Antibody edits against an anti-anti-sigma factor from Nocardioides

A helical tyrosine with arginines for neighbours marks the site on this target, an anti-anti-sigma factor from Nocardioides, possibly just one domain of it. The binder is an antibody Fv. All structures and effects on binding here come from computation, not from experiment.

Target sequence: MQRNGIGLRQIKEEPEFWGTDGFRQEVRVGGGEEHAMDIITDGAVMVLQGDFDARSTFQVRDVLYGQLAAYGDVVVDLSGVTVVDMTALRLLAAASRRTAHDGHHLTLRDCSPIVRRMLHLSRLARVVELERVRASA

Starting design: VH: QVQLQESGPGLVKPSETLSLTCTVSGSSLDNLIIHWVRQPPGKGLEGLGVIFRRDRTIYNSALMSRVTISKDNSKSQVSLKMSSLTAADTAVYYCARGWFVYSMDVWGQGTTVTVSS VL: DIQMTQSPSSLSASLGDRVTISCSASQGIFFELNWYQQKPDGTVKLLIYYASNLYSGVPSRFSGSGSGTDYTLTISSLQPEDIATYYCQQDMLSPLTFGGGTKLEIK

Modelled complex:
């Protein structure tokens, strides 16, 4: 392992992120890219931070499908997502369809305006489940 | 490395219950996902179900009334039980490790089950 | 259930040939497609996962491609040890379903 100011080198070929009961995890995705993604799990909640696009989508799938396998119902917190593309949105839609088919709920939390707009324009908003925001008191 | 070995009775009578065991070696069962797949003679592969962490299961909907998958972490074993057997259940039965959850990278050698009077 | 249709059901080719096997799903599966090799002795190996990712240790002559409902396995130069039956499998929805298989023989 060499440290050259670019962070930790990631070694793959085997799944490392299949769902973990009750433990918080943090994973950096994107390899040597300047705009990496962090994935943080805390039980059935999965937090994404950074660029969610084709470069990170498979690793997000790995963690997401592992969490769905372990918990059934999962919340994906998108509040920290800065970039999103159609490959990432298709993953969320596919995971949502699978989860609903299995009798469970995949809920998207805190989608930014850009994420919500892209879901609407791509017609994927009907496939995904957005977390309800409490009405004003 | 991870190895899987199926075991079971070989010959079973119609209407009885099949009980198969998949023994896992080379790794802890705690974090593994195990699929069961069968192959009738001269035919293709058919998924039966999967068991995940926390003992969650998903079954083939056509079979779910008759199939139960469970695991015993202390024995490193996953069990398949299938009730109400008919001749149509004659097949080679495999267990396989999930790879990125739903693909299957490590397969057992298979165990042949014949359902016959 | 998602139906998986594989073509051809059988195929004969010469050593060194480029071989292509097709797999079609009854609905979009978003790259949730895996390819397996089953040897004549019954041994099953994963070749390709998530449509195009080569599994560790699989020769680089194997490749996968496709999108939507249509996916392809390619063997760029057929070798003697490639005699097998090949299966696609979708993992978009339960139950996980396989194609009917493609039996590959050497002329």
């Amino acid at each position: 392992m060499q440290r050259n100011g670019i962070g930790l080198r990631q070694i793959k070929e085997e799944p490392e992120f299949w769902g973990t009961d009750g433990f918080r995890q943090e994973v950096r995705v994107g390899g040597g890219e300047e705009h990496a993604m962090d994935i943080i799990t805390d039980g059935a909640v999965m937090v994404l931070q950074g660029d969610f696009d084709a470069r990170s989508t498979f690793q997000v799938r790995d963690v997401l499908y592992g969490q769905l396998a372990a918990y059934g119902d999962v919340v994906v917190d998108l509040s920290g997502v800065t970039v999103v593309d159609m490959t990432a949105l298709r993953l969320l839609a596919a995971a949502s369809r699978r989860t609903a088919h299995d009798g469970h709920h995949l809920t998207l939390r805190d989608c930014s305006p850009i994420v919500r707009r892209m879901l609407h324009l791509s017609r994927l908003a009907r496939v995904v489940e957005l977390e309800r925001v409490r009405a004003s008191a | 490395q991870v190895q899987l070995q199926e075991s079971g009775p070989g010959l079973v009578k119609p209407s009885e219950t099949l009980s198969l065991t998949c023994t896992v070696s080379g790794s802890s069962l705690d974090n593994l996902i195990i699929h069961w797949v069968r192959q009738p003679p001269g035919k293709g592969l058919e998924g039966l179900g999967v068991i995940f962490r926390r003992d969650r299961t998903i079954y083939n909907s056509a079979l779910m009334s008759r199939v139960t998958i469970s695991k015993d972490n202390s024995k490193s074993q996953v069990s398949l039980k299938m009730s109400s057997l008919t001749a149509a259940d004659t097949a080679v039965y495999y267990c396989a490790r999930g790879w990125f959850v739903y693909s299957m990278d490590v397969w057992g050698q298979g165990t042949t089950v014949t359902v016959s009077s | 259930d998602i139906q998986m249709t594989q073509s051809p059901s059988s195929l004969s080719a010469s050593l060194g040939d480029r071989v292509t096997i097709s797999c079609s799903a009854s609905q979009g599966i978003f790259f949730e497609l895996n390819w397996y090799q089953q040897k004549p002795d019954g041994t099953v190996k994963l070749l390709i996962y998530y449509a195009s990712n080569l599994y560790s240790g699989v020769p680089s002559r194997f490749s996968g491609s496709g999108s939507g409902t249509d996916y392809t396995l390619t063997i760029s130069s057929l070798q003697p040890e490639d005699i097998a039956t090949y299966y696609c499998q979708q993992d978009m929805l339960s139950p996980l379903t396989f194609g009917g298989g493609t039996k590959l023989e050497i002329k």

H: and L: mark the binder's heavy and light chains, each numbered sequentially, and target residues have no prefix. Each candidate is made from the baseline, the best design so far, and compared with it.

What do H:L32M and L:F30I do together? H:L32 in CDR-H1 has no steady target contact, and L:F30 in CDR-L1 rests on A94. Computed binding stays about level, so neither edit is kept. The methionine also lacks a steady partner, and the isoleucine only grazes R90 and A94. New heavy-chain packing on A70 and W18 may offset this and a lost backbone hydrogen bond to R61.

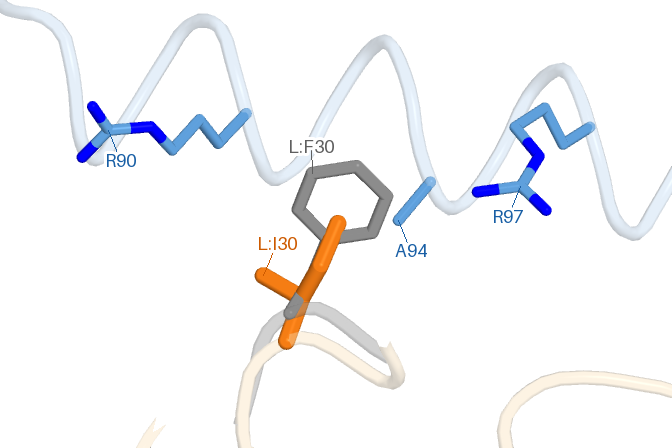
L:F30I near R90, A94 and R97, with the old side chain gray, the new one orange and target residues blue. These views use one predicted model apiece and draw its polar contacts as dashes; the text follows the consensus of the predictions, so the two can differ.

How does H:F100N fare? This CDR-H3 phenylalanine lies against F58 and D62, and its backbone hydrogen-bonds to R61. The candidate scores about even with the baseline and is set aside. Asparagine still meets F58 and D62, though the hydrogen bond goes, which suggests that an aromatic ring is dispensable here.

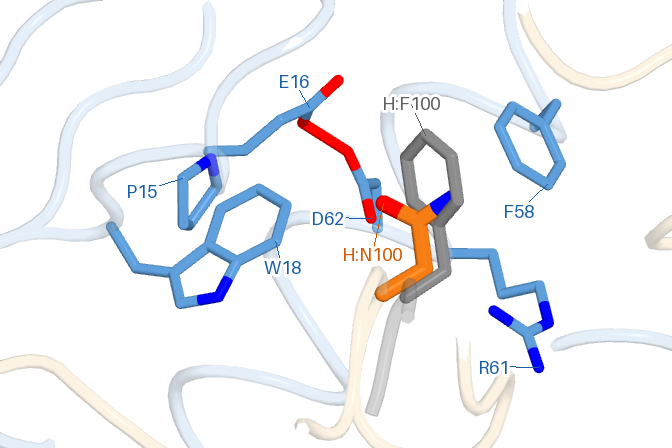
H:F100N beside F58, R61 and D62.

What follows from L:E32G with L:D91S? Both acids form salt bridges with R61. L:E32 in CDR-L1 also packs against and hydrogen-bonds to Y65, while L:D91 in CDR-L3 has a backbone hydrogen bond to R98. Computed binding goes down sharply, and the baseline stays. No reliable pose emerges. Removing the negative charges around R61 is a likely cause, though the pair does not reveal each edit's share.

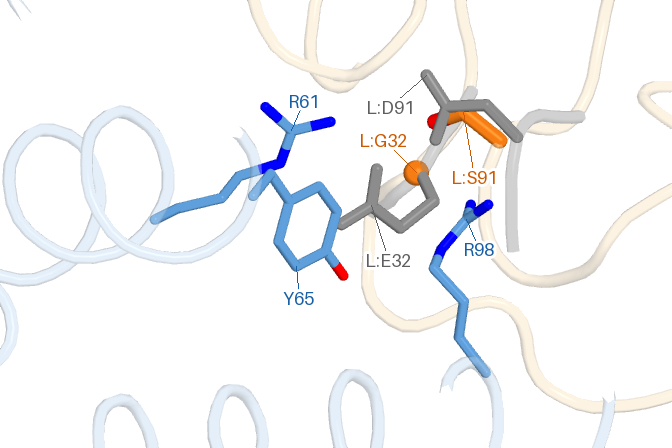
L:E32G and L:D91S laid onto the earlier pose, with R61, Y65 and R98.

What about H:G98V with H:Y102S, both in CDR-H3? The glycine brushes W18, and the tyrosine lies against Y65 and R98, hydrogen-bonding to the latter. This candidate is expected to be a much weaker binder and is dropped. It cannot be placed with confidence. Valine may strain a loop shaped around glycine, serine may give up useful packing, or both.

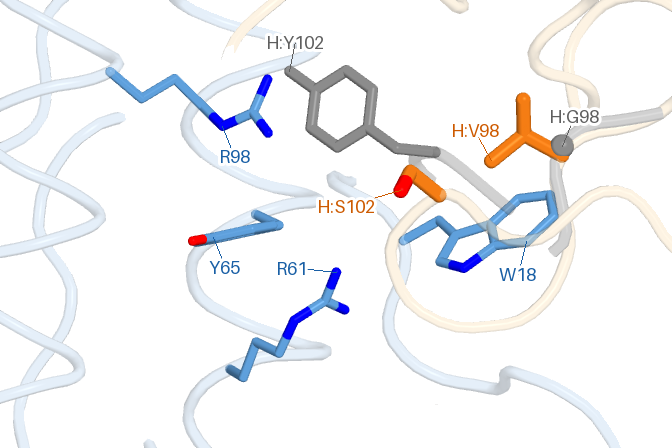
H:G98V and H:Y102S overlaid on the earlier pose, near W18, Y65 and R98.

Does combining H:R53Y and H:F100G change anything? H:R53 in CDR-H2 skims G19, T20, A69 and A70, while H:F100 contacts F58, R61 and D62. Computed binding hardly moves, and the baseline stands. The pose shifts, with the tyrosine settling on A69 and A70 and the glycine scarcely reaching R61. A gain at one position could be masking a loss at the other.

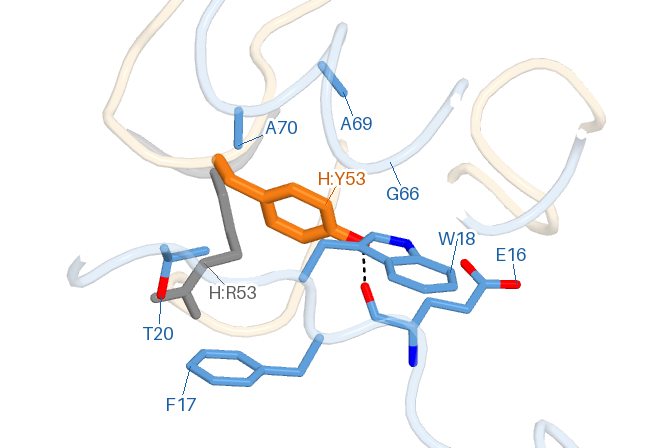
H:R53Y with W18, T20, A69 and A70.

What does H:R53Y do alone? The arginine, as before, only skims its patch. The candidate scores above the baseline and replaces it. Tyrosine packs against G19, A69 and A70, whose small, uncharged surfaces probably suit a flat ring better than a flexible, charged chain. By inference, H:F100G cancels this benefit in the previous pair.

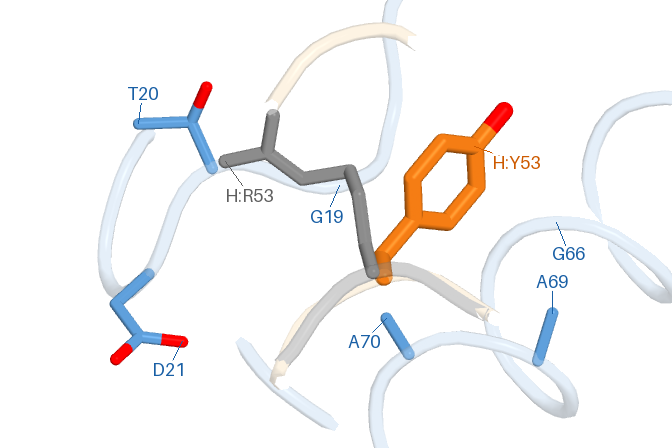
H:R53Y next to G19, A69 and A70.

How does the site take H:F100E? The phenylalanine still sits on F58 and D62, with its backbone bonded to R61. The edit is computed to be unfavorable and is discarded. Glutamate keeps the packing but brings a negative charge close to D62. Repulsion would explain why it costs something where neutral asparagine does not, even though L:E32 gains a salt bridge with R98.

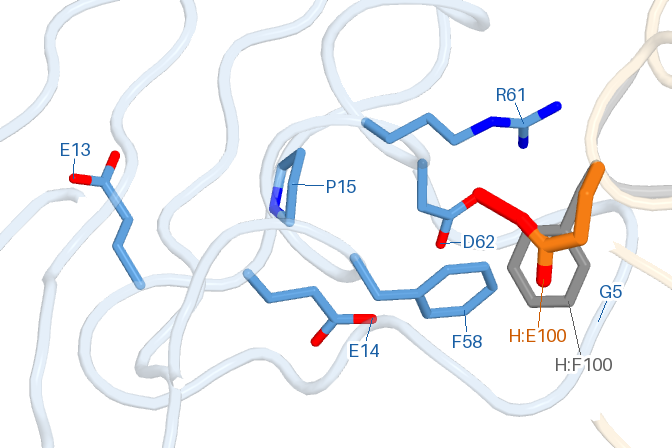
H:F100E among E13, F58, R61 and D62.

What happens with L:Y50L and L:L93Y? L:Y50 in CDR-L2 leans on F58 and R61, and L:L93 in CDR-L3 on R98 and H101. The pair scores far below the baseline and is not kept. With no trustworthy pose, contacts cannot explain the drop. Losing a ring beside F58 and crowding CDR-L3 are both plausible.

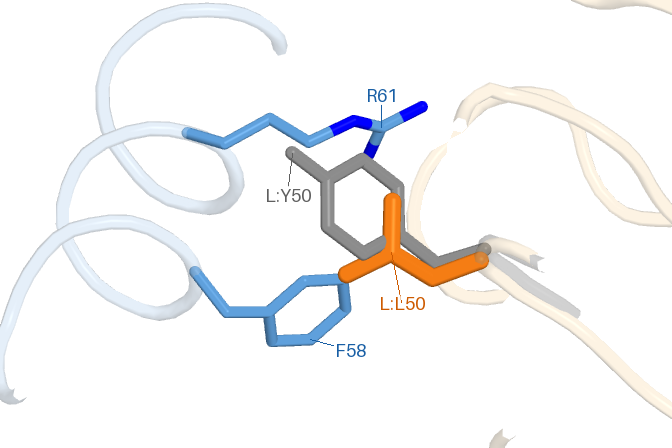
L:Y50L placed on the earlier pose, beside F58 and R61.

Where do L:D91S and L:L93P lead? In CDR-L3, the aspartate pairs with R61 and has a backbone bond to R98, while the leucine covers R98 and H101. Computed binding goes down, leaving the baseline unchanged. Serine only brushes R61 and Y65, proline retains just R98, and neighbouring L:M92 lets go of R97. The missing charge, the thinner packing or proline's backbone constraint could each contribute.

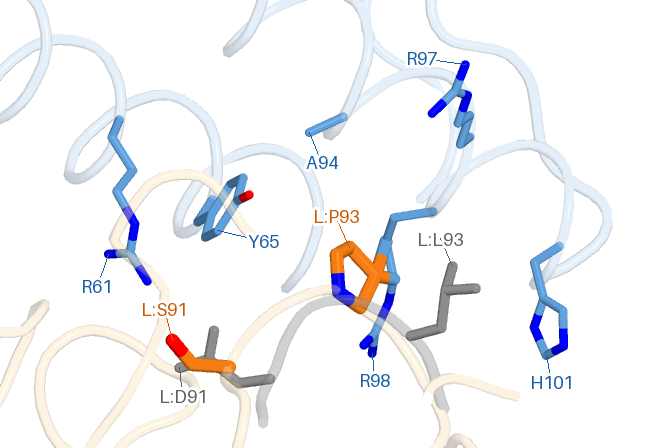
L:D91S and L:L93P with R61, Y65, R97, R98 and H101.

What comes of H:W99H with L:N53R? The CDR-H3 tryptophan lies along E13, E14 and P15, and the CDR-L2 asparagine grazes R9 and F58. This candidate is expected to be a stronger binder, and both edits join H:R53Y in the baseline. Histidine makes only faint contact with E13, while arginine now packs against F58. The longer reach to that ring may help, as may removing a bulky hydrophobic group from an acidic loop, but neither edit is tested alone.

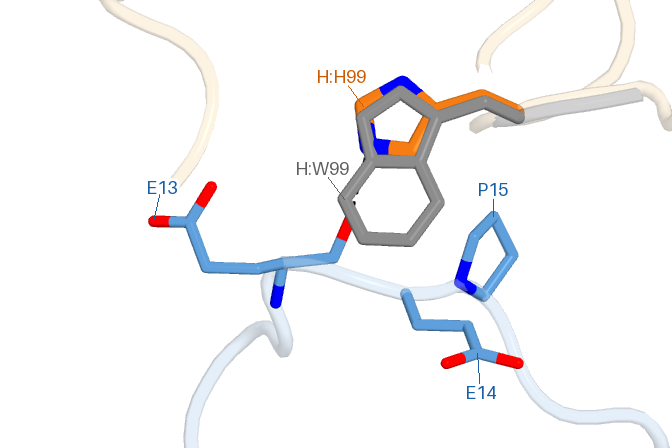
H:W99H alongside E13, E14 and P15.

Does H:F52I make a difference? This CDR-H2 phenylalanine rests on A69. The candidate scores below the baseline, so phenylalanine stays. Isoleucine still reaches A69, but H:R54 and H:R56 lose their packing on Y71, and H:I58 loses D102. The ring probably helps hold the surrounding loop against the target.

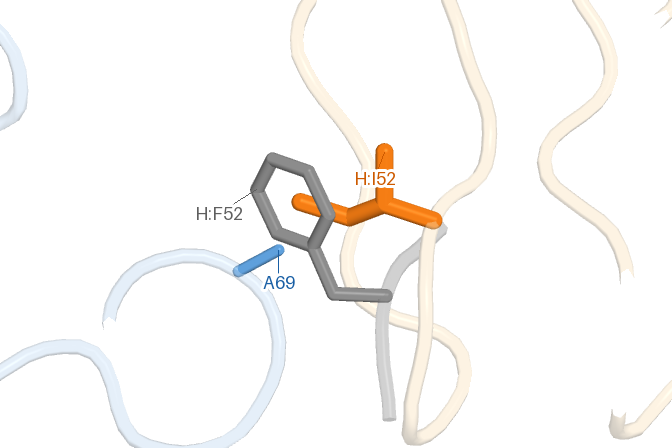
H:F52I beside A69.

How do H:Y102H and L:L93R compare with the baseline? The tyrosine contacts Y65 and R98, and the leucine now spans R97, R98 and H101. The pair is computed to be strongly unfavorable and is dropped. Histidine preserves the packing and adds a hydrogen bond to R98, whereas arginine hardly meets R98 and H101. Nearby, L:Q27 loses its bond to R97 and L:F30 its contact with L91. Suspicion falls on placing a positive charge beside the target's arginines, although that edit is not isolated.

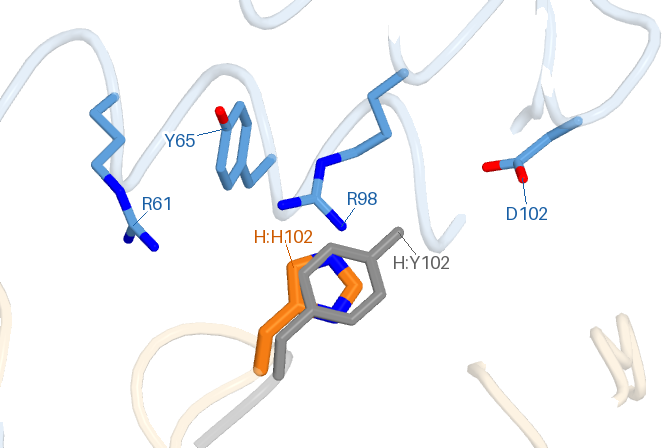
H:Y102H with R61, Y65, R98 and D102.

What is the effect of L:E32V? In this baseline, the glutamate forms salt bridges with R61 and R98, and both packs against and hydrogen-bonds to Y65. Computed binding goes down steeply, and glutamate is retained. The variant has no dependable pose, but here a single edit is responsible. Valine offers neither a charge nor a side-chain hydrogen bond, so loss of that polar network is the likely reason, consistent with the earlier pair containing L:E32G.

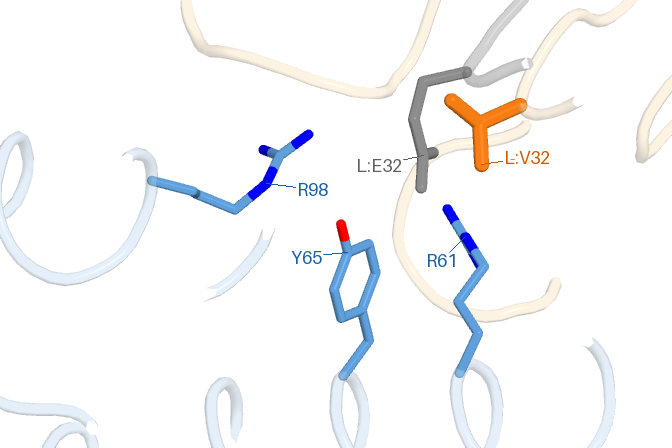
L:E32V superimposed on the earlier pose, with R61, Y65 and R98.

What does L:S94H bring? This CDR-L3 serine meets H101 through a backbone hydrogen bond. Computed binding is essentially unchanged, and the edit is not carried forward. Histidine makes the same bond, which presumably depends little on the side chain.

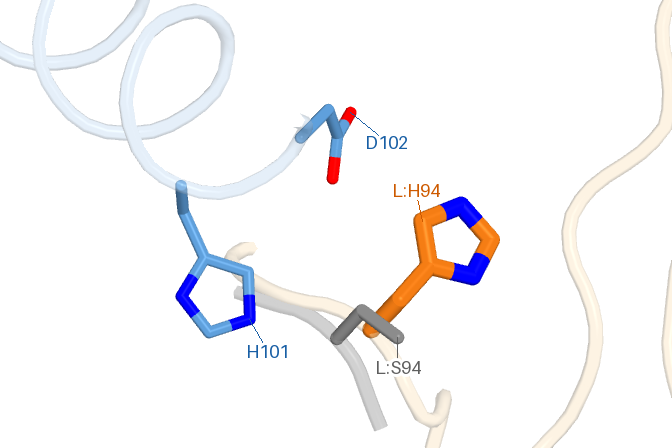
L:S94H near H101 and D102.

How do H:Y102N and L:Y55R play out? H:Y102 packs against Y65 and R98, while L:Y55 in CDR-L2 has no lasting target contact. The candidate scores about level, so the baseline holds. Asparagine only skims R98, which also loses its salt bridge to L:D91 and its backbone bond with L:M92. The new arginine forms a salt bridge with E14, which may make up for those losses.

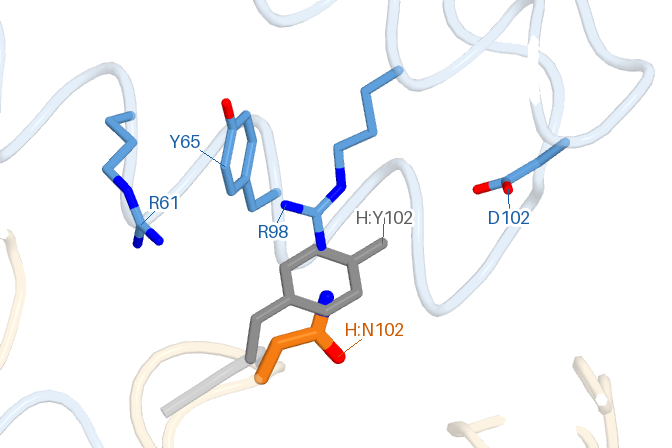
H:Y102N amid R61, Y65, R98 and D102.

What results from H:R56Y with L:Y55F? H:R56 in CDR-H2 hydrogen-bonds to H104 and to the backbone of L68 and A69, and lies against Y71 and G72. L:Y55 has no steady partner. The candidate is expected to be a weaker binder and is set aside. The new tyrosine engages only H104, the phenylalanine finds no steady contact, and L:D91 loses its salt bridge with R98. The heavy-chain edit is the likelier cause, since tyrosine cannot match arginine's spread of hydrogen-bond donors, but the pair leaves this unproven.

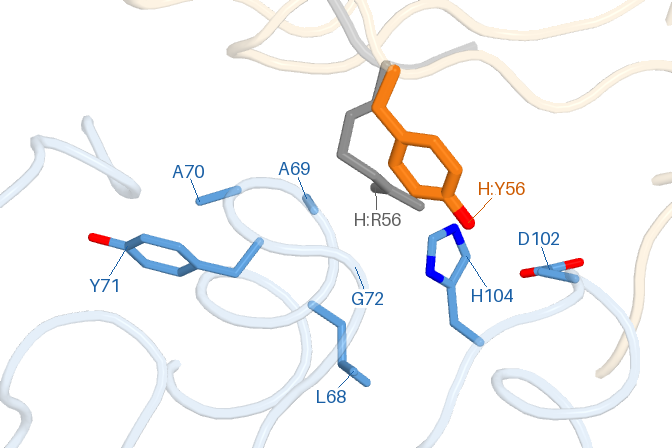
H:R56Y with L68, A69, Y71, G72 and H104.

The best design overall carries H:R53Y, H:W99H and L:N53R. It is expected to be a much stronger binder than the starting design, and its interface is predicted with confidence.

Final design: VH: QVQLQESGPGLVKPSETLSLTCTVSGSSLDNLIIHWVRQPPGKGLEGLGVIFYRDRTIYNSALMSRVTISKDNSKSQVSLKMSSLTAADTAVYYCARGHFVYSMDVWGQGTTVTVSS VL: DIQMTQSPSSLSASLGDRVTISCSASQGIFFELNWYQQKPDGTVKLLIYYASRLYSGVPSRFSGSGSGTDYTLTISSLQPEDIATYYCQQDMLSPLTFGGGTKLEIK

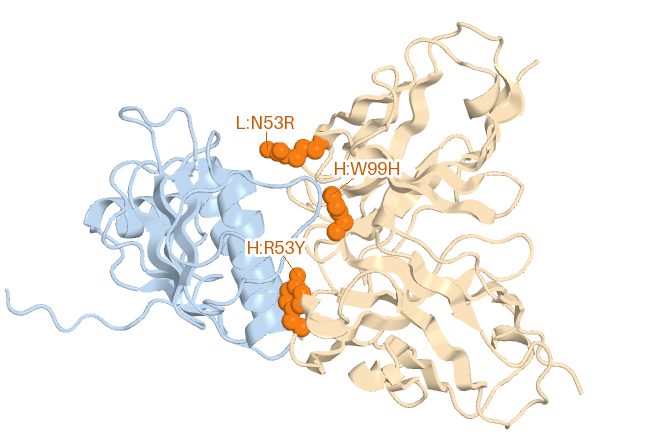
The whole final complex, with the target pale blue, the binder pale orange and side chains that differ from the start as orange spheres.

What does this target want from a binder? The predictions favor acidic side chains facing R61 and R98, around Y65. The clearest case is glutamate at L:32, with aspartate at L:91 supported only by paired edits. They also favor aromatic rings at H:52 and H:53 over A69 and A70, and probably arginine at H:56 to bond with the nearby backbone. On evidence from pairs, they favor leucine at L:93 against R97, R98 and H101, tyrosine at L:50 on F58, and arginine at L:53 together with histidine at H:99.

There is some latitude: H:100 accepts asparagine, L:94 accepts histidine, and H:102 accepts asparagine when L:Y55R accompanies it. The predictions argue against stripping the light chain's acids from the site, placing a negative charge beside D62 or trading the H:52 ring for isoleucine, and, less certainly, against bringing a positive charge up to R97 and R98.